User: The target is N-acetylmuramoyl-L-alanine amidase from Clostridiaceae, possibly one domain of it, and the binder is a nanobody.
Target sequence: MTGWQTIDGVKYSFSSTGVLQDGWVQDGGNWRFYSGNKPLTGWWSIGGGDAKKTYYFDPYGNMTAGKWLQIDGQWYYFNADGALARSVRIDGYEVDEHGVRKSK
Starting nanobody: EVQLQASGGGLVQAGGSLRLSCAASRSVSSFFRLGWYRQAPGKQRELVASIYNSGTEIYPDSVKGRFAISRDNAENTVYLQMNSLKPEDTAVYYCNTRDLDGRDFWGQGTQVTVSS

Structure prediction before any mutation:
């Protein structure tokens, strides 16, 4: 297998020799991070040293980017590169050090 | 063929620390990815830390800030430093490597038990 294959609603990426790819993979306008044979889902810290950032991947492995998302009753904003915003004001809302939106 | 030997598990009190080791039969610098997984009774094996040859590290939120993966090329060993341990960290821990051809290699597990 090479390129993209969908198995049970989850997309997998294969190299030109049929081996599953690891790491960041883009499919159309969506990013996923593959580890082993499947994409990450849920909350993950990714990066080297001080460059580690927090990401959220939906149940299909799609990275959340450039928008607000409600997760387990809390609102979070993800920057265009997918990194969770922390300790900043966005759209008039404060976002705390854990990324949780507070009242205006 | 790659041989991986995981060690360093044991019984520890909540809040304590352990350092797991995984000795490899060939240079750890030759692998694309090195990782640690865990499996608790009745649960699926889950990834708790990986480090790529690029230096990128990944951690699920459940261990963020508490676990750190590292490697020692001179000793051909991968480490998992586990701090602030909780009872839910109780599991058998496995090390894994992936070579440049995408082949996975698994070590024997080491038991970690965290008492409250």
């Amino acid at each position: 297998m090479t390129g993209w294959q969908t198995i049970d609603g989850v997309k997998y990426s294969f190299s030109s020799t049929g081996v599953l790819q690891d790491g960041w993979v883009q499919d159309g306008g969506n990013w996923r991070f593959y580890s082993g044979n499947k994409p990450l889902t849920g909350w993950w810290s990714i990066g080297g040293g001080d460059a580690k950032k927090t990401y959220y991947f939906d149940p299909y492995g799609n990275m959340t980017a450039g928008k607000w998302l409600q997760i387990d009753g809390q609102w979070y904003y993800f920057n265009a590169d997918g990194a969770l915003a922390r300790s900043v004001r966005i759209d008039g809302y404060e976002v705390d050090e854990h990324g949780v939106r507070k009242s205006k | 063929e790659v041989q991986l030997q995981a060690s360093g598990g044991g019984l520890v009190q909540a809040g304590g620390s352990l350092r797991l080791s995984c000795a490899a039969s060939r240079s750890v610098s030759s692998f694309f990815r090195l990782g640690w997984y865990r499996q608790a009774p009745g649960k699926q094996r889950e990834l708790v830390a990986s480090i790529y040859n690029s230096g990128t590290e990944i951690y699920p939120d459940s261990v963020k800030g508490r676990f750190a993966i590292s490697r020692d090329n001179a000793e051909n060993t991968v480490y998992l430093q586990m701090n602030s341990l909780k009872p839910e960290d109780t599991a058998v821990y496995y090390c894994n490597t992936r070579d440049l051809d995408g082949r996975d290699f698994w070590g024997q597990g080491t038991q970690v038990t965290v008492s409250s």
Structures and outcomes alike are computed from modelled interfaces, not measured by experiment. The starting design is the first running best. What do E57P and I58V do together in CDR2?

Expert: Predicted affinity decreases sharply, so the starting design stays the running best. Before the changes, E57 pairs backbone to backbone with the target's G47 and forms a salt bridge with its K52, while I58 packs on F33, W44 and I46. The mutant gives no reliable modelled pose, so its new contacts can't be read. Proline suits backbone pairing poorly and has no charge to offer K52, which may be part of the reason.

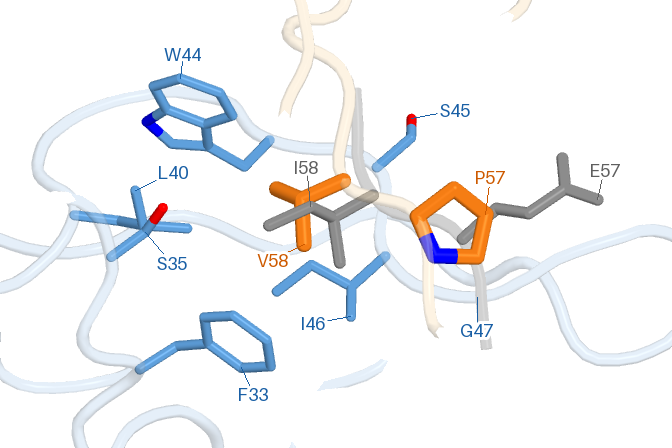
E57P and I58V near target residues F33, W44, I46 and G47, with the old side chains gray, the new ones orange and the target blue. Each close-up shows one of several predicted models, with close polar atoms joined by dashes; the text counts only contacts that most of the models share.

User: What about Y59L in CDR2 with R98Y in CDR3?

Expert: This mutant is a better predicted binder, and both changes carry forward. L59 keeps what Y59 had: backbone pairing with the target's S45 and packing on its K52. R98 gives up a salt bridge with D22 and a hydrogen bond to the backbone of L20; Y98 packs on L20 instead. An aromatic ring probably suits apolar L20, and the binder's R33 still holds D22. The two changes aren't separated, so neither earns the credit alone.

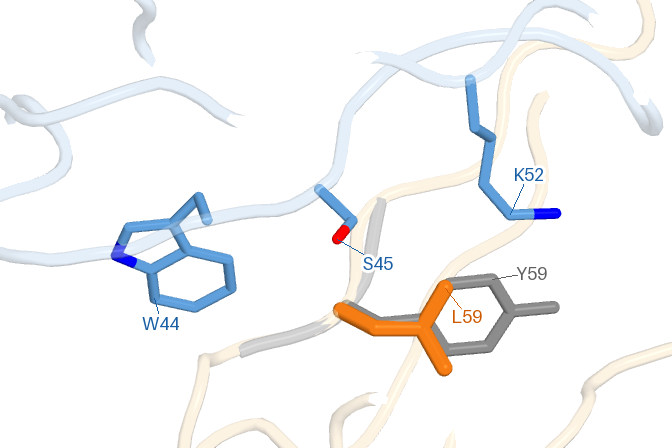
Y59L beside target residues W44, S45 and K52.

User: Now take T56M and E57M in CDR2 plus Y98A in CDR3.

Expert: Predicted binding is reduced, and the running best stands. M56 keeps the contact T56 has with the target's G47 and adds F33 and I46. M57 keeps the backbone pairing with G47 but loses the salt bridge with K52, and A98 loses Y98's packing on L20. The lost charge pair and aromatic contact plausibly outweigh what methionine adds at 56, though the three changes can't be told apart.

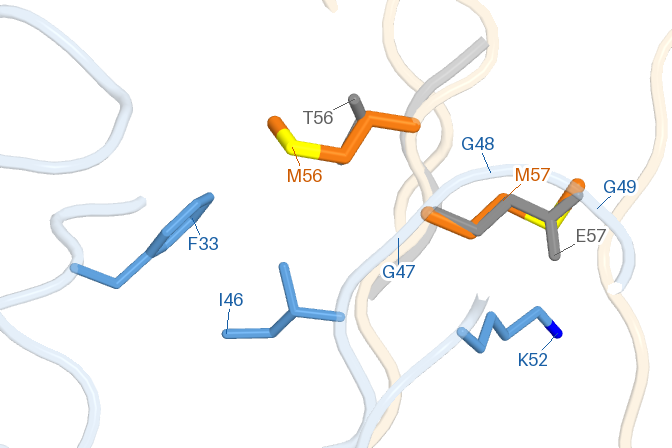
T56M and E57M near target residues F33, I46, G47 and K52.

User: How does F32L in CDR1 fare alongside G55I and E57Q in CDR2?

Expert: It is expected to hurt badly, so nothing is carried forward. In the running best, F32 packs on the target's L20 and D22, G55 makes only slight contact with G47 and G48, and E57 holds G47 and K52. The mutant has no dependable pose to compare. Glutamine is neutral and can't replace glutamate's salt bridge with K52, which may contribute, but the other two changes could matter as much.

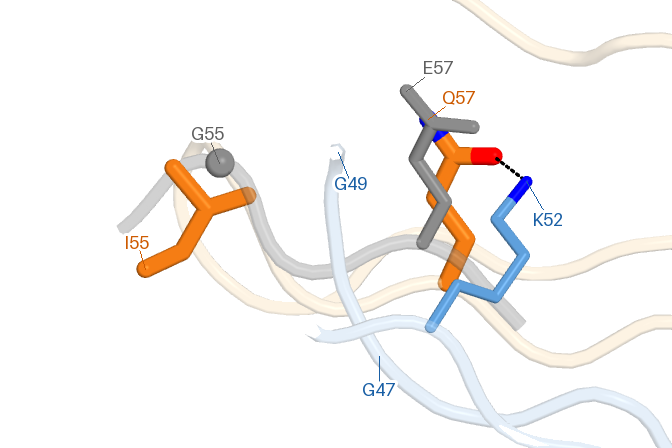
G55I and E57Q near target residues G47, G49 and K52.

User: And F31L and R33K in CDR1 with L100R in CDR3?

Expert: Predicted affinity increases, and all three changes join the running best. Positions 31 and 100 show no lasting target contact before or after. At 33, lysine keeps arginine's salt bridge with the target's D22, packs on that residue too, and adds a hydrogen bond to S35. Y98, itself unchanged, now also packs on G36. The extra contacts at K33 are a plausible reason, but R33K isn't tested alone.

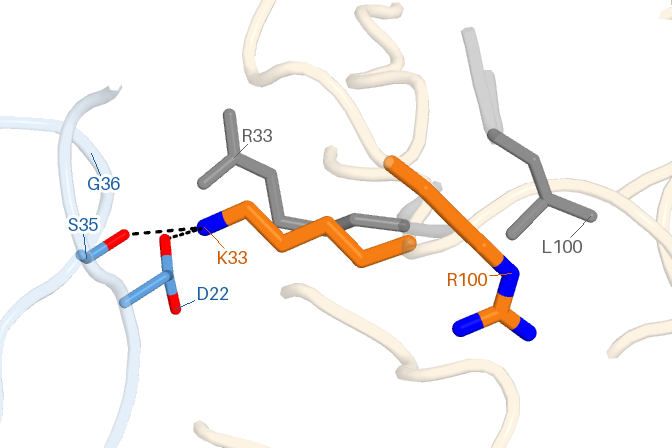
R33K and L100R near target residues D22, S35 and G36.

User: What if E57T and L59Y are made in CDR2?

Expert: This is a much poorer predicted binder, and the running best is kept. E57 has its backbone pairing with the target's G47 and its salt bridge with K52; L59 pairs with S45 and packs on K52. No trustworthy pose emerges for the mutant. Threonine carries no charge for K52, a likely weakness. L59Y restores the starting residue, which held the same contacts there, but its share of the loss remains unknown.

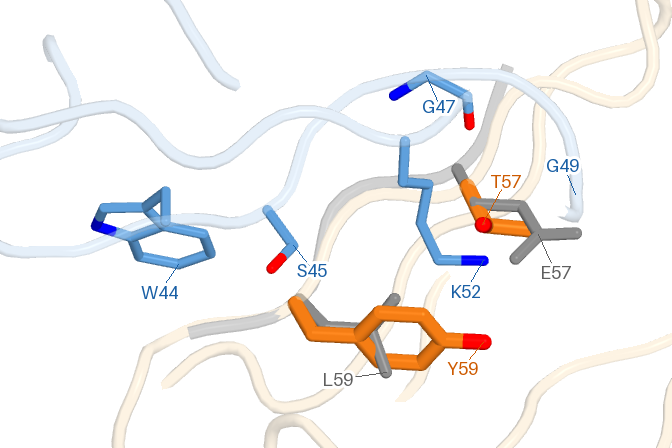
E57T and L59Y, laid onto the earlier design's pose, near target residues S45, G47 and K52.

User: Does the interface accept Y52F together with E57P, both in CDR2?

Expert: Predicted binding is greatly reduced, and neither change is kept. Y52 packs on the target's D22 and F33 and hydrogen-bonds to D22, while E57 engages G47 and K52. The model offers no settled pose for the mutant. Phenylalanine lacks the hydroxyl needed for Y52's hydrogen bond, and proline removes the charge facing K52; either loss could contribute.

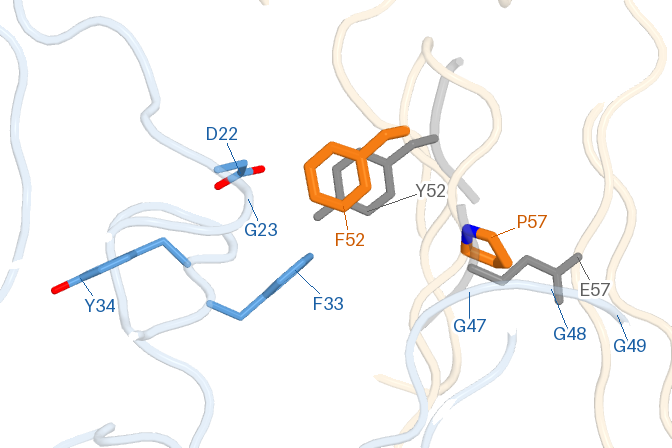
Y52F and E57P near target residues D22, F33 and G47.

User: Then consider Y52F again, this time with G102S in CDR3.

Expert: Predicted affinity decreases, so Y52 and G102 stay. F52 still packs on the target's D22 and F33 but loses the hydrogen bond to D22. S102 gains one to the backbone of L20, and I58 additionally packs on L40 and W44. Losing the tyrosine's polar contact may cost more than these gains return, although G102S could also be at fault.

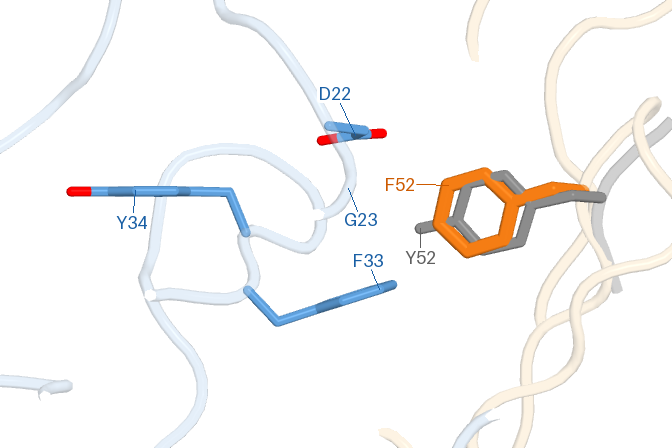
Y52F near target residues D22, F33 and Y34.

User: What do N53S in CDR2 and D104E in CDR3 do?

Expert: The mutant is a better predicted binder, and both changes carry forward. Their own contacts explain little: S53 only brushes the target's K11, where N53 has no steady contact, and position 104 has none either way. Elsewhere, Y98 packs on L20 and the backbone of G102 hydrogen-bonds to S13. Those gains may account for the improvement, but how the changes bring them about is unclear.

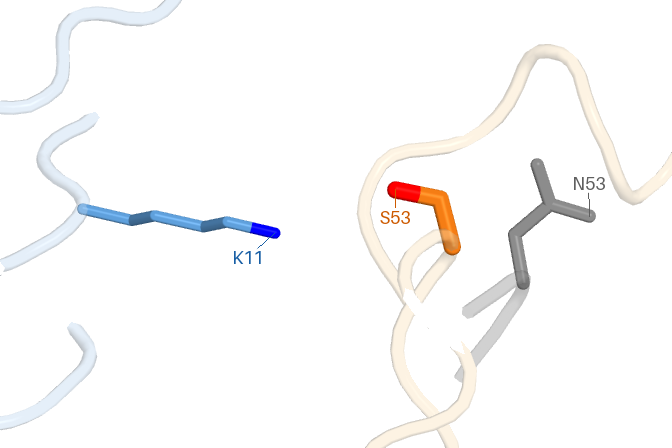
N53S near target residue K11.

User: How about K33F in CDR1 with E57K in CDR2?

Expert: Predicted affinity falls steeply, and the running best is unchanged. K33 has a salt bridge with the target's D22 and a hydrogen bond to S35; E57 has a salt bridge with K52. The mutant yields no pose worth reading. Phenylalanine has no charge for D22, while a lysine at 57 would set positive against positive at K52. Both are plausible causes, and they arrive together.

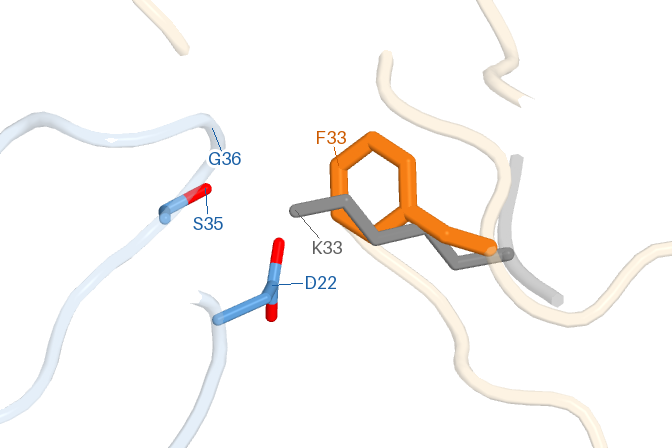
K33F, laid onto the earlier design's pose, near target residues D22, S35 and G36.

User: What follows from F32L in CDR1, Y52K in CDR2 and D101Y in CDR3?

Expert: These changes are expected to hurt severely, and none is adopted. F32 packs on the target's W4, K11 and D22; L32 reaches L20 and D22 instead. K52 of the binder hydrogen-bonds to the backbone of D22 but loses tyrosine's packing on F33. Position 101 has only glancing contacts in both versions. New hydrogen bonds from E57 to G49 and from D61 to S45 and T54 don't rescue the mutant, and G102 loses S13. Replacing two aromatic side chains is a likely part of the cost.

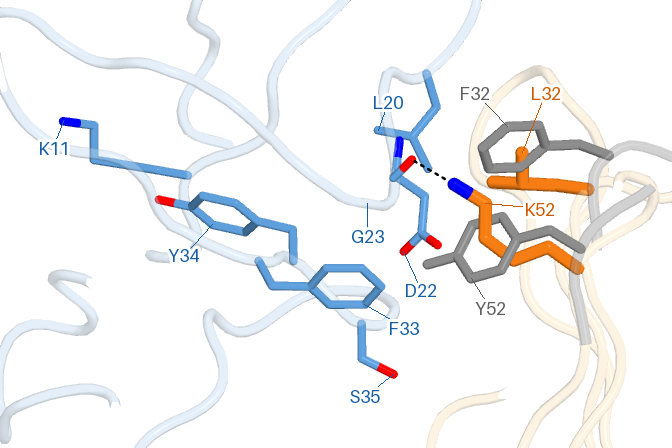
F32L and Y52K near target residues K11, L20, D22 and F33.

User: And Y52L in CDR2 with D101V in CDR3?

Expert: Predicted binding is much reduced, leaving the running best in place. L52 packs on the target's D22 but loses F33 and the hydrogen bond to D22. V101 merely grazes V19. D61 gains hydrogen bonds to S45 and T54, while I58 loses I46 and G102 loses S13. Leucine can't supply tyrosine's ring or hydroxyl, which probably matters, though D101V isn't ruled out.

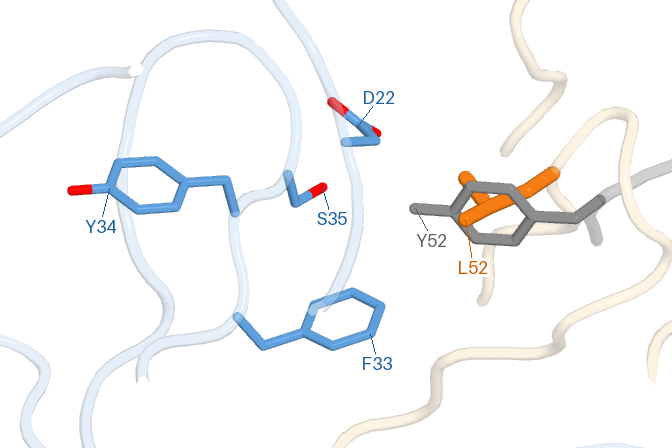
Y52L near target residues D22, F33 and Y34.

User: What about T56K in CDR2 with D99L in CDR3?

Expert: This is a far poorer predicted binder, so T56 and D99 remain. K56 still packs on the target's G47, and the faint contact at 99 merely moves from W4 to L20. The larger differences lie elsewhere: F32 loses W4, and G102 loses its backbone hydrogen bond to S13. The contacts at the changed positions don't explain so large a drop.

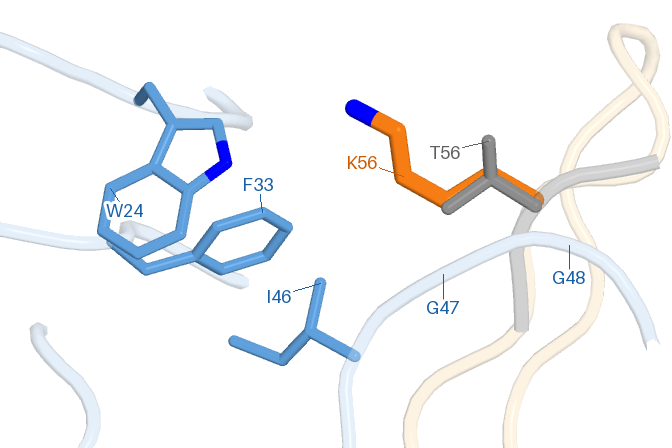
T56K near target residues F33, I46 and G47.

User: Next, Y52K and L59K, both in CDR2?

Expert: Predicted affinity drops heavily, and the running best holds. The binder's new K52 forms a salt bridge with the target's D22 but gives up tyrosine's packing on F33. K59 keeps the backbone pairing with S45, yet sits close to the target's own K52, where like charges should repel. D61 gains T54, while F32 loses W4 and G102 loses S13. The repulsion and the missing aromatic ring are both plausible causes.

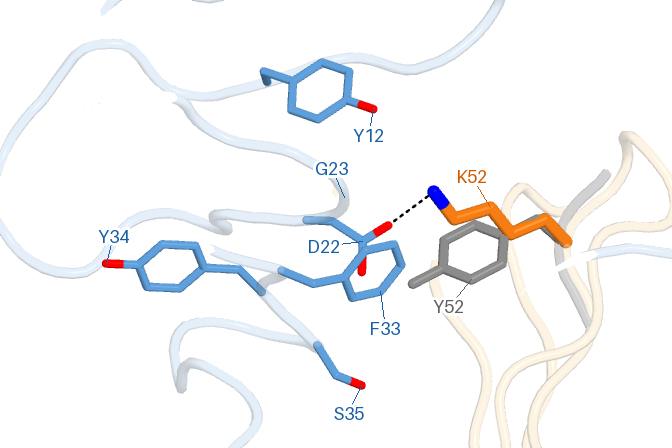
Y52K near target residues D22, F33 and Y34.

User: Does Y52L behave differently when paired with D99P in CDR3?

Expert: No, it is again expected to hurt greatly, and neither change is retained. L52 keeps only the packing on the target's D22, without F33 or the hydrogen bond. P99 swaps a faint touch on W4 for one on V19. D61 gains S45 and T54, but F32 loses W4, I58 loses I46 and G102 loses S13. Leucine's lack of a ring and hydroxyl fits this result too, with D99P still a possible contributor.

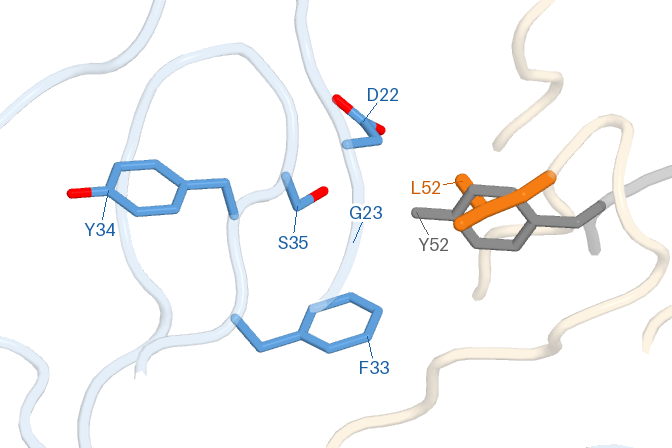
Y52L near target residues D22, F33 and S35.

User: What of F32T in CDR1 with I58P and L59G in CDR2?

Expert: Predicted binding is drastically reduced, so the running best stays as it is. F32 packs on the target's W4, K11 and D22, I58 on F33 and I46, and L59 on K52 while pairing with S45. The mutant has no convincing pose. Threonine lacks an aromatic ring and glycine has no side chain to pack, so lost contact area is a reasonable inference, not divisible among the three changes.

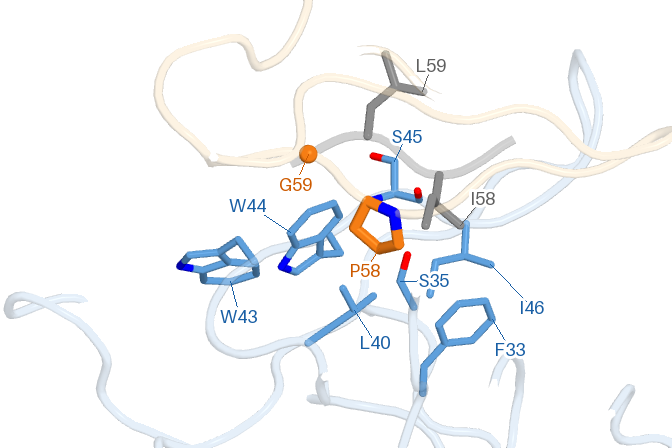
I58P and L59G, laid onto the earlier design's pose, near target residues F33, S45 and I46.

User: Which design is the overall best?

Expert: It is the one carrying F31L, R33K, N53S, Y59L, R98Y, L100R and D104E, a far better predicted binder than the start.
Best design: EVQLQASGGGLVQAGGSLRLSCAASRSVSSLFKLGWYRQAPGKQRELVASIYSSGTEILPDSVKGRFAISRDNAENTVYLQMNSLKPEDTAVYYCNTYDRDGREFWGQGTQVTVSS

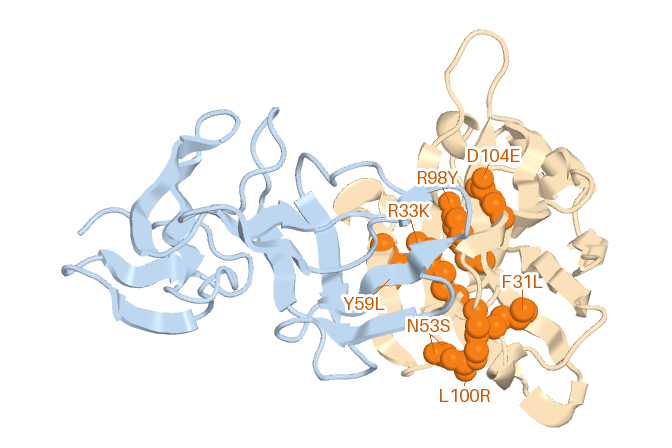
The whole complex, target pale blue and binder pale orange, with the side chains that differ from the start as orange spheres.

User: So what does this target want from a binder?

Expert: The predictions favor an acid at 57, facing the target's K52 and pairing with G47; proline, methionine, glutamine, threonine and lysine there all appear in poorer mutants. They favor tyrosine at 52, which offers both a ring for F33 and a hydroxyl for D22; phenylalanine, lysine and leucine all accompany losses. At 33, a basic side chain suits D22, with lysine in the best design.

Aromatic residues look right at 32, near W4 and K11, and at 98, against L20. Isoleucine at 58 fills the apolar patch of F33 and I46, and leucine at 59 sits well beside S45 and K52. Threonine at 56 is best left alone. The framework contacts of L47 and P60 with W44, and of D61 with W43, are untested but worth preserving.

What to avoid is added positive charge near the target's K52, proline at 57 or 58, and the loss of the rings at 32 and 52. Every mutant combines changes, so these are well-supported leanings, not isolated effects.